The target is a carrier domain-containing protein from Thalassobaculum.

Target sequence: MSAERFETVCAVVAETLDVDRAEIDADTCSATLPLWDSLAHLMIINAVEKRFDIVLPRRDAYTVRNVGELAGLVDRQLATGA

Starting antibody Fv, numbered sequentially along its heavy (H:) and light (L:) chains: VH: EVQLQESGAELMKPGASVKISCKATGYTFTRSNIEWIKQRPGHSLEWIGEIVPMFNFAYYNEKVKGKVTFTADASSNTAYMQLSSLTSEDSAVYYCARAESGLDYWGQGTTLTVSS VL: DIELTQSPATLSVTPGDSVSLSCRASQSVSYFLHWYQQKSHESPRLLIKYASSLVSGIPSRFSGSGSGTDFTLSINSVETEDFGVYFCQQVWYGPYTFGGGTKLDIK

Computed backbone of the complex, before any changes:
Amino acid sequence: MSAERFETVCAVVAETLDVDRAEIDADTCSATLPLWDSLAHLMIINAVEKRFDIVLPRRDAYTVRNVGELAGLVDRQLATGA
Amino acid sequence: EVQLQESGAELMKPGASVKISCKATGYTFTRSNIEWIKQRPGHSLEWIGEIVPMFNFAYYNEKVKGKVTFTADASSNTAYMQLSSLTSEDSAVYYCARAESGLDYWGQGTTLTVSS
Amino acid sequence: DIELTQSPATLSVTPGDSVSLSCRASQSVSYFLHWYQQKSHESPRLLIKYASSLVSGIPSRFSGSGSGTDFTLSINSVETEDFGVYFCQQVWYGPYTFGGGTKLDIK
């Protein structure tokens, strides 16, 4: 639950998709952003893992539904030390 | 407009199998997850699991392991839930719902009755 | 599994009353909690996402608050169409469990 961490996740997503940061919020997802296809999804997961030096469980990486949930996954993974 | 249309009510014998369908219209089927929810009469909602059509990936509640199988057919924009080895405990209404920020669109529910 | 405890189980009110419904999680779920309304013989309807964000098309008399383990759904000046059952759902950690529900009845 970190505003700073949420902002970092949004910035990573925006950079990965090459879109304006202003286009990214907690609700941003594949359904609302056409650039977010299956390849982009995997690139986003990889970019987030690199930025935070973590490994997201494969199940969570495949099922995450939006940027807000992605930020929550990062928080949870950092709390467990993985 | 987003719509999820489930298959009709089912009356089944114990030990049988049933396959419930959920046809999605009004959005790009592979861009959102579908979650399956069980509601027994007088009970709360129970999360069964989800299918991720983008990756053809299914995630199940541990409580239904071995009972439930999810599939998705992108060519028909339809998600399926199969329940096997039916018992009276499987009698419930089963919903499919689109998972975005919350379960924003729900099917009408499929009533399953397993009578012994 | 994360348990969600809703209280009270039933709440009887007169139209025009304001009410608060409680949802308590067995461990922190941050903001990752949604609220649904289910009227008799209907599918649930999403009201509030991420603890406090009102879904488009839902009347402004509905609001949500809380984070971590304690969450509240508030209805300011209950209307007759608001009677039904209210469920909370956490989406922090799978399985994405629901609370037991609070039935809002007319008195």
């Amino acid at each position: 639950m970190s505003a700073e961490r949420f902002e970092t996740v949004c910035a990573v997503v925006a950079e990965t998709l090459d879109v304006d940061r202003a286009e990214i919020d907690a609700d941003t997802c594949s359904a609302t952003l056409p650039l977010w296809d299956s390849l982009a999804h995997l690139m986003i997961i990889n970019a987030v893992e690199k930025r935070f030096d973590i490994v997201l469980p494969r199940r969570d990486a495949y099922t995450v539904r939006n940027v807000g949930e992605l930020a929550g996954l990062v928080d949870r993974q950092l709390a467990t030390g993985a | 407009e987003v719509q999820l249309q489930e298959s009709g009510a089912e009356l089944m014998k114990p030990g049988a199998s049933v396959k419930i369908s959920c046809k999605a219209t009004g959005y790009t089927f592979t861009r959102s997850n579908i979650e399956w929810i069980k509601q027994r009469p007088g009970h709360s909602l129970e999360w069964i699991g989800e299918i991720v059509p983008m990756f053809n990936f299914a995630y199940y509640n541990e409580k239904v392991k071995g009972k439930v199988t999810f599939t998705a057919d992108a060519s028909s924009n339809t998600a399926y839930m199969q329940l096997s080895s039916l018992t009276s405990e499987d009698s419930a209404v089963y919903y499919c719902a689109r998972a975005e920020s919350g379960l924003d669109y729900w099917g009408q529910g499929t009533t399953l009755t397993v009578s012994s | 599994d994360i348990e969600l405890t809703q209280s009270p189980a039933t709440l009887s009110v007169t139209p025009g009353d304001s009410v608060s419904l409680s949802c308590r999680a067995s461990q922190s779920v941050s903001y990752f909690l949604h609220w649904y309304q289910q009227k008799s013989h209907e599918s649930p309807r999403l009201l509030i996402k991420y603890a406090s964000s009102l879904v488009s098309g839902i009347p402004s008399r509905f609001s949500g608050s809380g984070s971590g383990t304690d969450f509240t759904l508030s209805i300011n000046s209950v209307e007759t169409e608001d009677f039904g059952v209210y469920f909370c759902q956490q989406v922090w950690y799978g399985p994405y469990t629901f609370g037991g529900g609070t039935k809002l009845d007319i008195k």

Every structure and outcome here is a computer prediction, and nothing has been measured in a lab.

## Round 1: H:59

What does H:Tyr59Glu do in CDR-H2? It makes a better predicted binder, which becomes the incumbent. The tyrosine rests against the target's Arg59 (target residues carry no prefix). Glutamate keeps that contact and adds a salt bridge, a plausible source of the gain, while L:Tyr50 picks up a hydrogen bond to Glu69.

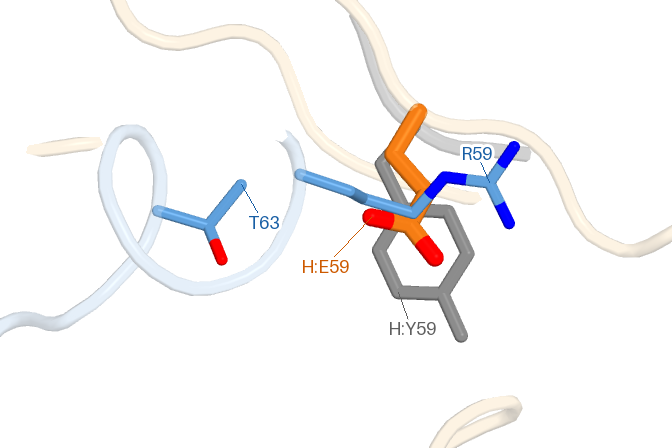
H:Tyr59Glu beside Arg59 and Thr63, with the old side chain gray, the new one orange and the target's residues blue. The close-ups each come from a single predicted structure, whose polar contacts are dashed; the text follows the consensus of the predictions, so the two can differ.

## Round 2: L:32, L:93, L:96

How do L:Phe32Gly, L:Tyr93Val and L:Tyr96Arg fare together? The result is a poorer predicted binder. In CDR-L1, L:Phe32 covers Gly68, Glu69 and Gly72, where the glycines leave room for a flat ring. In CDR-L3, L:Tyr93 lies against Arg76. Neither smaller replacement holds a steady contact. L:Arg96 forms a salt bridge with Glu69 but sits near the like-charged Arg65, and L:Tyr50 lets go of Glu69.

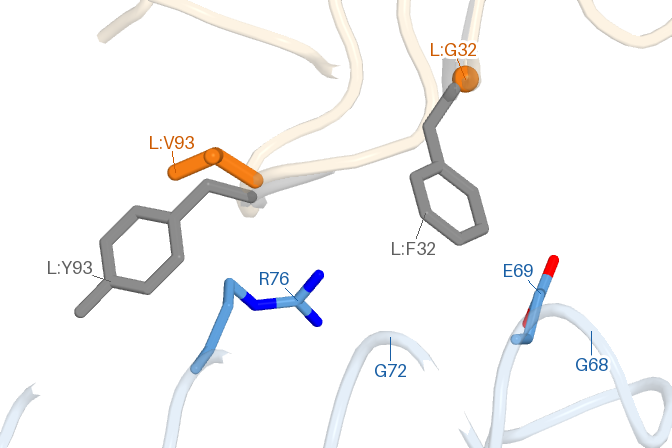
L:Phe32Gly and L:Tyr93Val with Gly68, Glu69, Gly72 and Arg76.

## Round 3: H:50, H:54, L:31

And H:Glu50Ile with H:Met54Ile and L:Tyr31Val? Again, a poorer predicted binder. In CDR-H2, H:Ile50 still meets Thr63 but cannot replace glutamate's salt bridge to Arg65. The flexible H:Met54 spans Asp37, Ser38 and His41, whereas branched isoleucine reaches only Ser38. L:Val31 loses the tyrosine's contact with Met1, and H:Asn33 loses its bond to the Thr63 backbone. Any of these could matter.

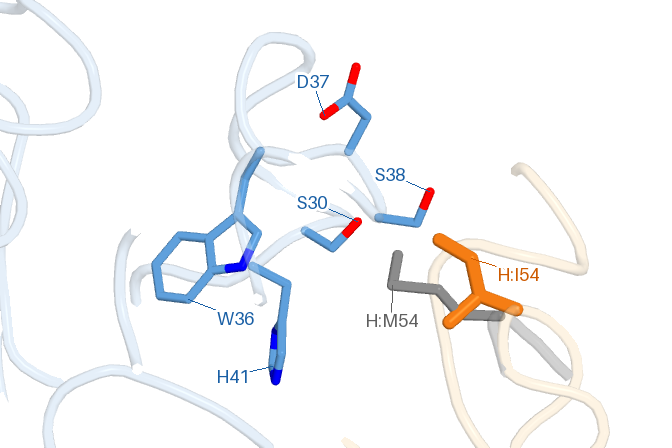
H:Met54Ile with Asp37, Ser38 and His41.

## Round 4: H:32, L:32, L:93

What comes of H:Ser32Pro, L:Phe32Met and L:Tyr93Lys? They give a poorer predicted binder than the incumbent. The CDR-H1 proline fits closer to Ala31, and CDR-H3 gains contacts. But L:Met32 keeps only Glu69 of the ring's partners, and L:Lys93 merely grazes Arg76, whose charge it shares. The lost aromatic contacts may outweigh the gains.

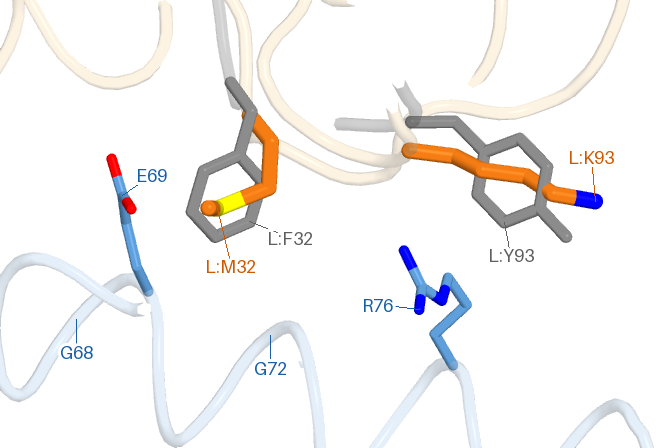
L:Phe32Met and L:Tyr93Lys with Gly68, Glu69, Gly72 and Arg76.

## Round 5: H:55, L:32, L:96

Where do H:Phe55Asn, L:Phe32Trp and L:Tyr96Phe take us? To a far poorer predicted binder, with no reliable placement on the target. H:Phe55 normally nestles among Ser38, His41, Leu42 and Tyr62, a partly hydrophobic patch that may suit asparagine badly. Tryptophan might also crowd the L:32 site, but without a trustworthy structure these remain guesses.

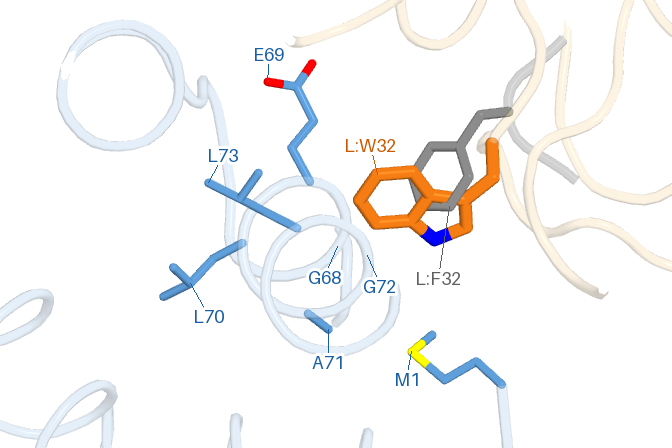
L:Phe32Trp with Gly68, Glu69 and Gly72.

## Round 6: H:31

What about H:Arg31Thr alone, in CDR-H1? This is a far poorer predicted binder. Arginine hydrogen-bonds to the backbone of Ser30, Pro34 and Trp36 and to the Ser30 side chain, while touching Ala31 and Asp37. Threonine only rests against Ser30 and Ala31. The substitution stands alone, so the position clearly matters, probably because a short side chain cannot reach that cluster of acceptors.

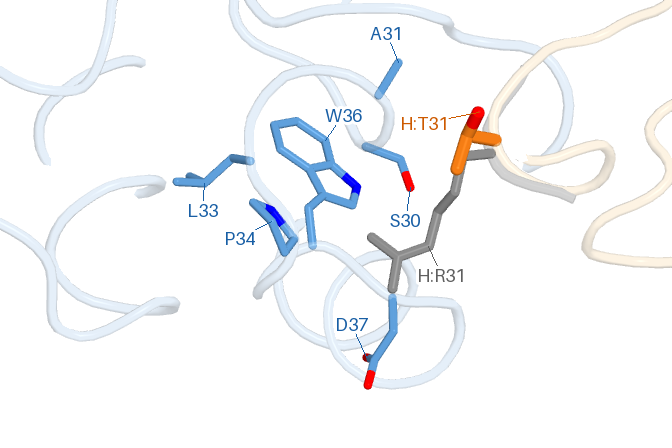
H:Arg31Thr with Ser30, Ala31, Pro34, Trp36 and Asp37.

## Round 7: H:59, H:101, L:92

Suppose we combine H:Glu59Tyr, H:Ser101Ala and L:Trp92Tyr? The predicted binder is far poorer. Without serine's hydroxyl, H:101 in CDR-H3 loses its hydrogen bonds to Asp27 and Asn66. H:Tyr59 trades the Arg59 salt bridge for contact with Thr63. In CDR-L3, L:Tyr92 keeps tryptophan's backbone bond to Arg76 but leaves Gly72. The serine is a reasonable suspect, though it is not tested alone.

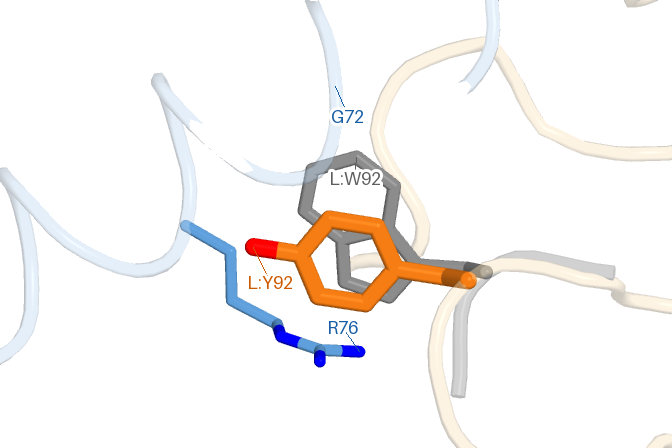
L:Trp92Tyr with Gly72 and Arg76.

## Round 8: H:52

How much does H:Val52Leu, one extra carbon in CDR-H2, matter? A great deal: the design is a far poorer predicted binder. Valine sits against Thr63, and with leucine the complex cannot be modelled with confidence. The space may be too tight for a longer side chain.

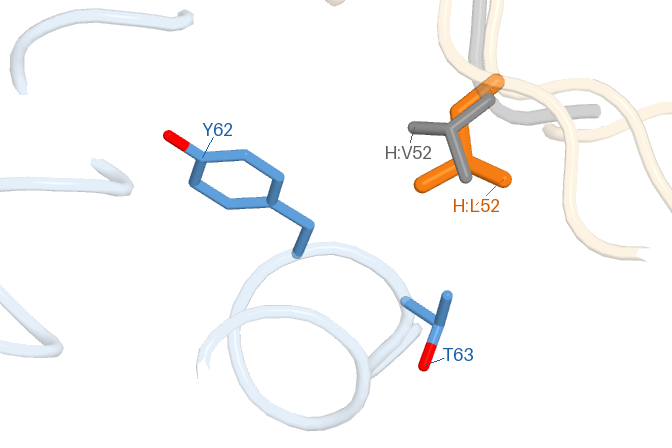
H:Val52Leu with Tyr62 and Thr63.

## Round 9: H:31, H:54, H:100

What follows from H:Arg31Ile, H:Met54Thr and H:Glu100Tyr? A far poorer predicted binder, again without a dependable structure. Isoleucine cannot supply arginine's hydrogen bonds, which echoes round 6. However, threonine also shortens H:54, and tyrosine adds bulk where H:Glu100 only skims the target, so the blame cannot be assigned.

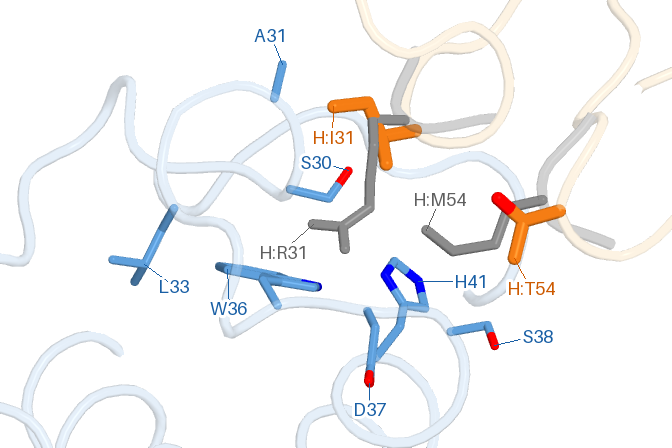
H:Arg31Ile and H:Met54Thr with Ser30, Trp36, Asp37, Ser38 and His41.

## Round 10: H:55, H:100, L:91

How do H:Phe55Leu, H:Glu100Gln and L:Val91Thr compare? They yield a better predicted binder, and all pass into the new incumbent. Leucine gives up Leu42 but stays hydrophobic against Ser38, His41 and Tyr62. H:Gln100 settles against Cys29 and Ala31 and bonds to Asn66 through its backbone, perhaps helped by shedding a negative charge near Glu69. L:Thr91, like valine, only brushes Arg65 and Glu69. H:Arg31, H:Met54 and H:Ala99 also gain contacts, and the credit belongs to the set.

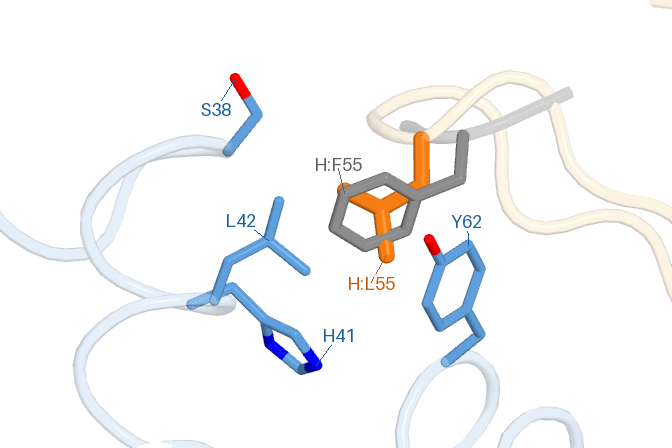
H:Phe55Leu with Ser38, His41, Leu42 and Tyr62.

## Round 11: H:59

What does H:Glu59Tyr do by itself now? It gives an about equally good predicted binder, and the incumbent keeps its glutamate. Tyrosine loses the salt bridge but lies against both Arg59 and Thr63, apparently a fair exchange. The advantage seen in round 1 thus seems to depend on the surrounding residues.

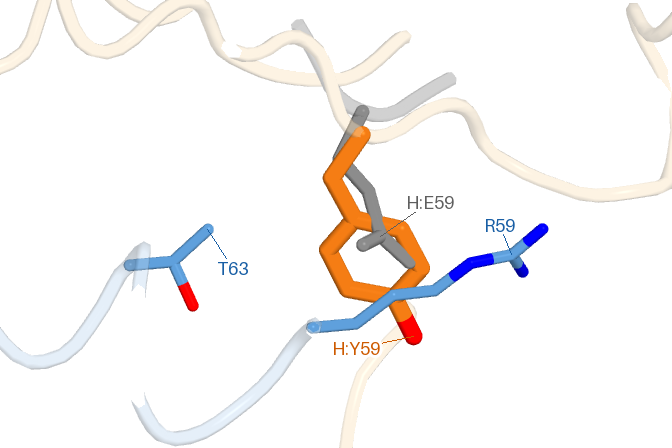
H:Glu59Tyr with Arg59 and Thr63.

## Round 12: H:33, H:101, L:96

What happens with H:Asn33Ser, H:Ser101Gln and L:Tyr96Phe? We get a far poorer predicted binder whose position on the target is uncertain. Serine may be too short for the bond that H:Asn33 makes from CDR-H1 to the Thr63 backbone, and glutamine too long to fit by Asp27 and Asn66. L:96 also loses its hydroxyl near Thr63 and Arg65. These effects cannot be separated.

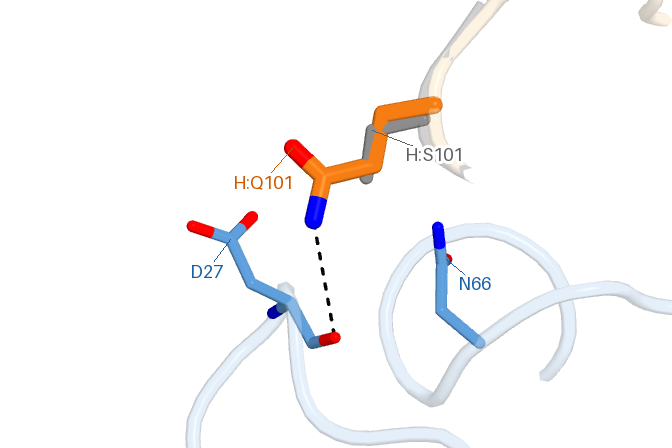
H:Ser101Gln with Asp27 and Asn66.

## Round 13: L:31, L:32, L:50

And the trio L:Tyr31Asn, L:Phe32Leu and L:Tyr50Leu? It too is a far poorer predicted binder. L:Asn31 leaves Met1, and L:Leu32 keeps Glu69 but loses Gly72. In CDR-L2, leucine cannot make L:Tyr50's hydrogen bonds to Asn66 and Glu69, and only brushes Ala26 and Asp27. Heavy-chain contacts slip as well, suggesting that these rings help seat the whole antibody.

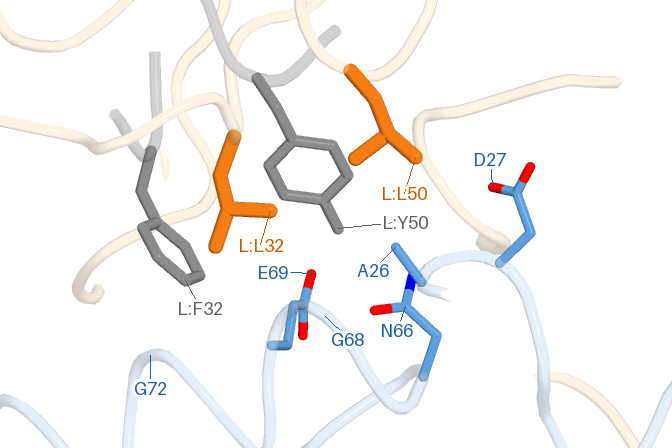
L:Phe32Leu and L:Tyr50Leu with Asp27, Asn66, Glu69 and Gly72.

## Round 14: H:33, H:59, L:32

How does the design respond to H:Asn33Arg, H:Glu59Tyr and L:Phe32Met? It becomes a far poorer predicted binder. H:Arg33 swaps the Thr63 bond for bonds to the backbone of Tyr62 and Val64, but presses against the positive Arg65. L:Met32 loses Gly72. H:Tyr59 behaves as in round 11, where it was harmless, so suspicion falls on the other two.

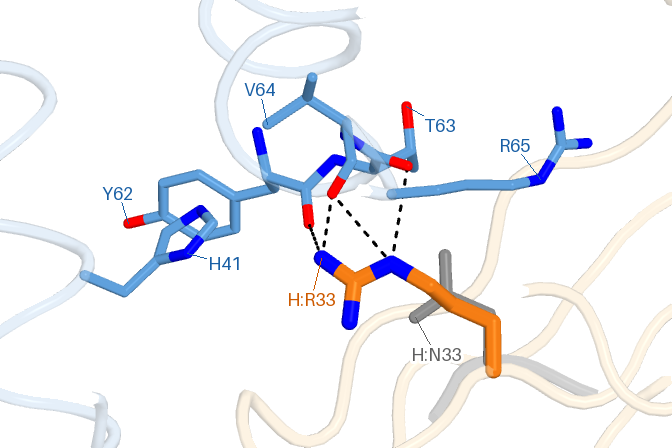
H:Asn33Arg with Tyr62, Thr63, Val64 and Arg65.

## Round 15: H:59, L:92, L:96

What do H:Glu59Tyr, L:Trp92Tyr and L:Tyr96Arg amount to? A better predicted binder, which takes over as incumbent. H:Tyr59 again trades its salt bridge for Thr63, and L:Tyr92 preserves tryptophan's contacts with Gly72 and Arg76. L:Arg96 turns a faint contact into a hydrogen bond to Thr63, despite the nearby Arg65. L:Thr91 now bonds to Arg65, though H:Gln100 loses its bond to Asn66. The new bonds may explain the gain. Each of these substitutions has also appeared in a poorer design, so their company matters.

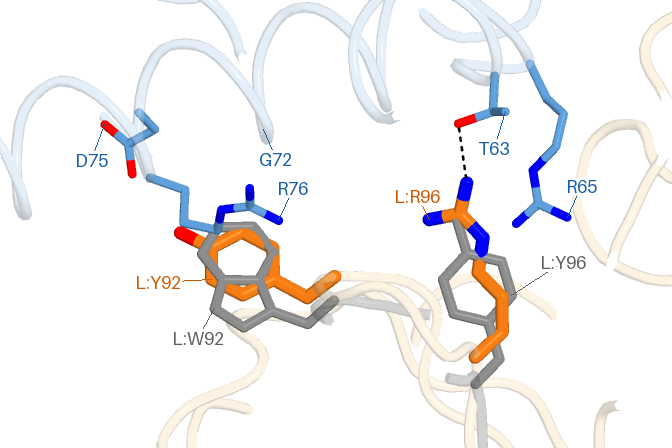
L:Trp92Tyr and L:Tyr96Arg with Thr63, Arg65, Gly72 and Arg76.

## Round 16: H:52, H:57, L:32

What is the effect of H:Val52Ala, H:Phe57Glu and L:Phe32Leu? The outcome is a poorer predicted binder, so the incumbent stays. Alanine still touches Thr63. In CDR-H2, H:Glu57 keeps the ring's contacts with Arg59, Tyr62 and Thr63 and adds a salt bridge to Arg58. Yet L:Leu32 loses Gly68 and Gly72, and the bonds from L:Thr91 and L:Arg96 disappear, losses that gains elsewhere apparently do not repay.

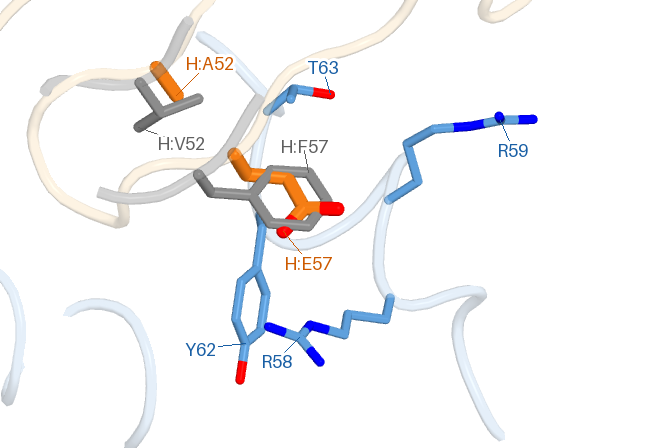
H:Phe57Glu and H:Val52Ala with Arg58, Arg59, Tyr62 and Thr63.

## What this target wants

The best design is that of round 15, a far better predicted binder than the start. It carries H:Phe55Leu, H:Glu100Gln, L:Val91Thr, L:Trp92Tyr and L:Tyr96Arg, with H:59 back at tyrosine.

Final sequence: VH: EVQLQESGAELMKPGASVKISCKATGYTFTRSNIEWIKQRPGHSLEWIGEIVPMLNFAYYNEKVKGKVTFTADASSNTAYMQLSSLTSEDSAVYYCARAQSGLDYWGQGTTLTVSS VL: DIELTQSPATLSVTPGDSVSLSCRASQSVSYFLHWYQQKSHESPRLLIKYASSLVSGIPSRFSGSGSGTDFTLSINSVETEDFGVYFCQQTYYGPRTFGGGTKLDIK

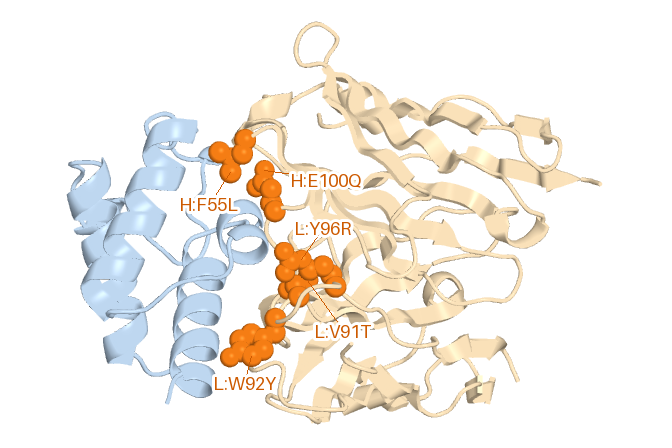
The final complex, with the target pale blue, the binder pale orange and the side chains that differ from the start as orange spheres.

The predictions most clearly favor arginine at H:31, reaching the backbone from Ser30 to Trp36, and a compact valine at H:52 against Thr63. Threonine at the first and leucine at the second are each very costly alone.

Evidence from combined substitutions favors methionine at H:54 and a hydrophobic H:55 near His41, and small polar residues at H:33 and H:101, specifically asparagine and serine. It also favors aromatic rings at H:57, L:31, L:32, L:50 and L:93. Every design that replaces L:Phe32, over the target's glycines, is a poorer predicted binder. H:59 accepts glutamate or tyrosine, and L:92 tryptophan or tyrosine.

Around Thr63 and Arg65, the best model uses a salt bridge from H:Glu35 and hydrogen bonds from L:Thr91 and L:Arg96. Overall, the predictions argue against stripping away rings in groups, resizing the small hydrogen-bonding residues, or counting on a new salt bridge to make up for lost fit.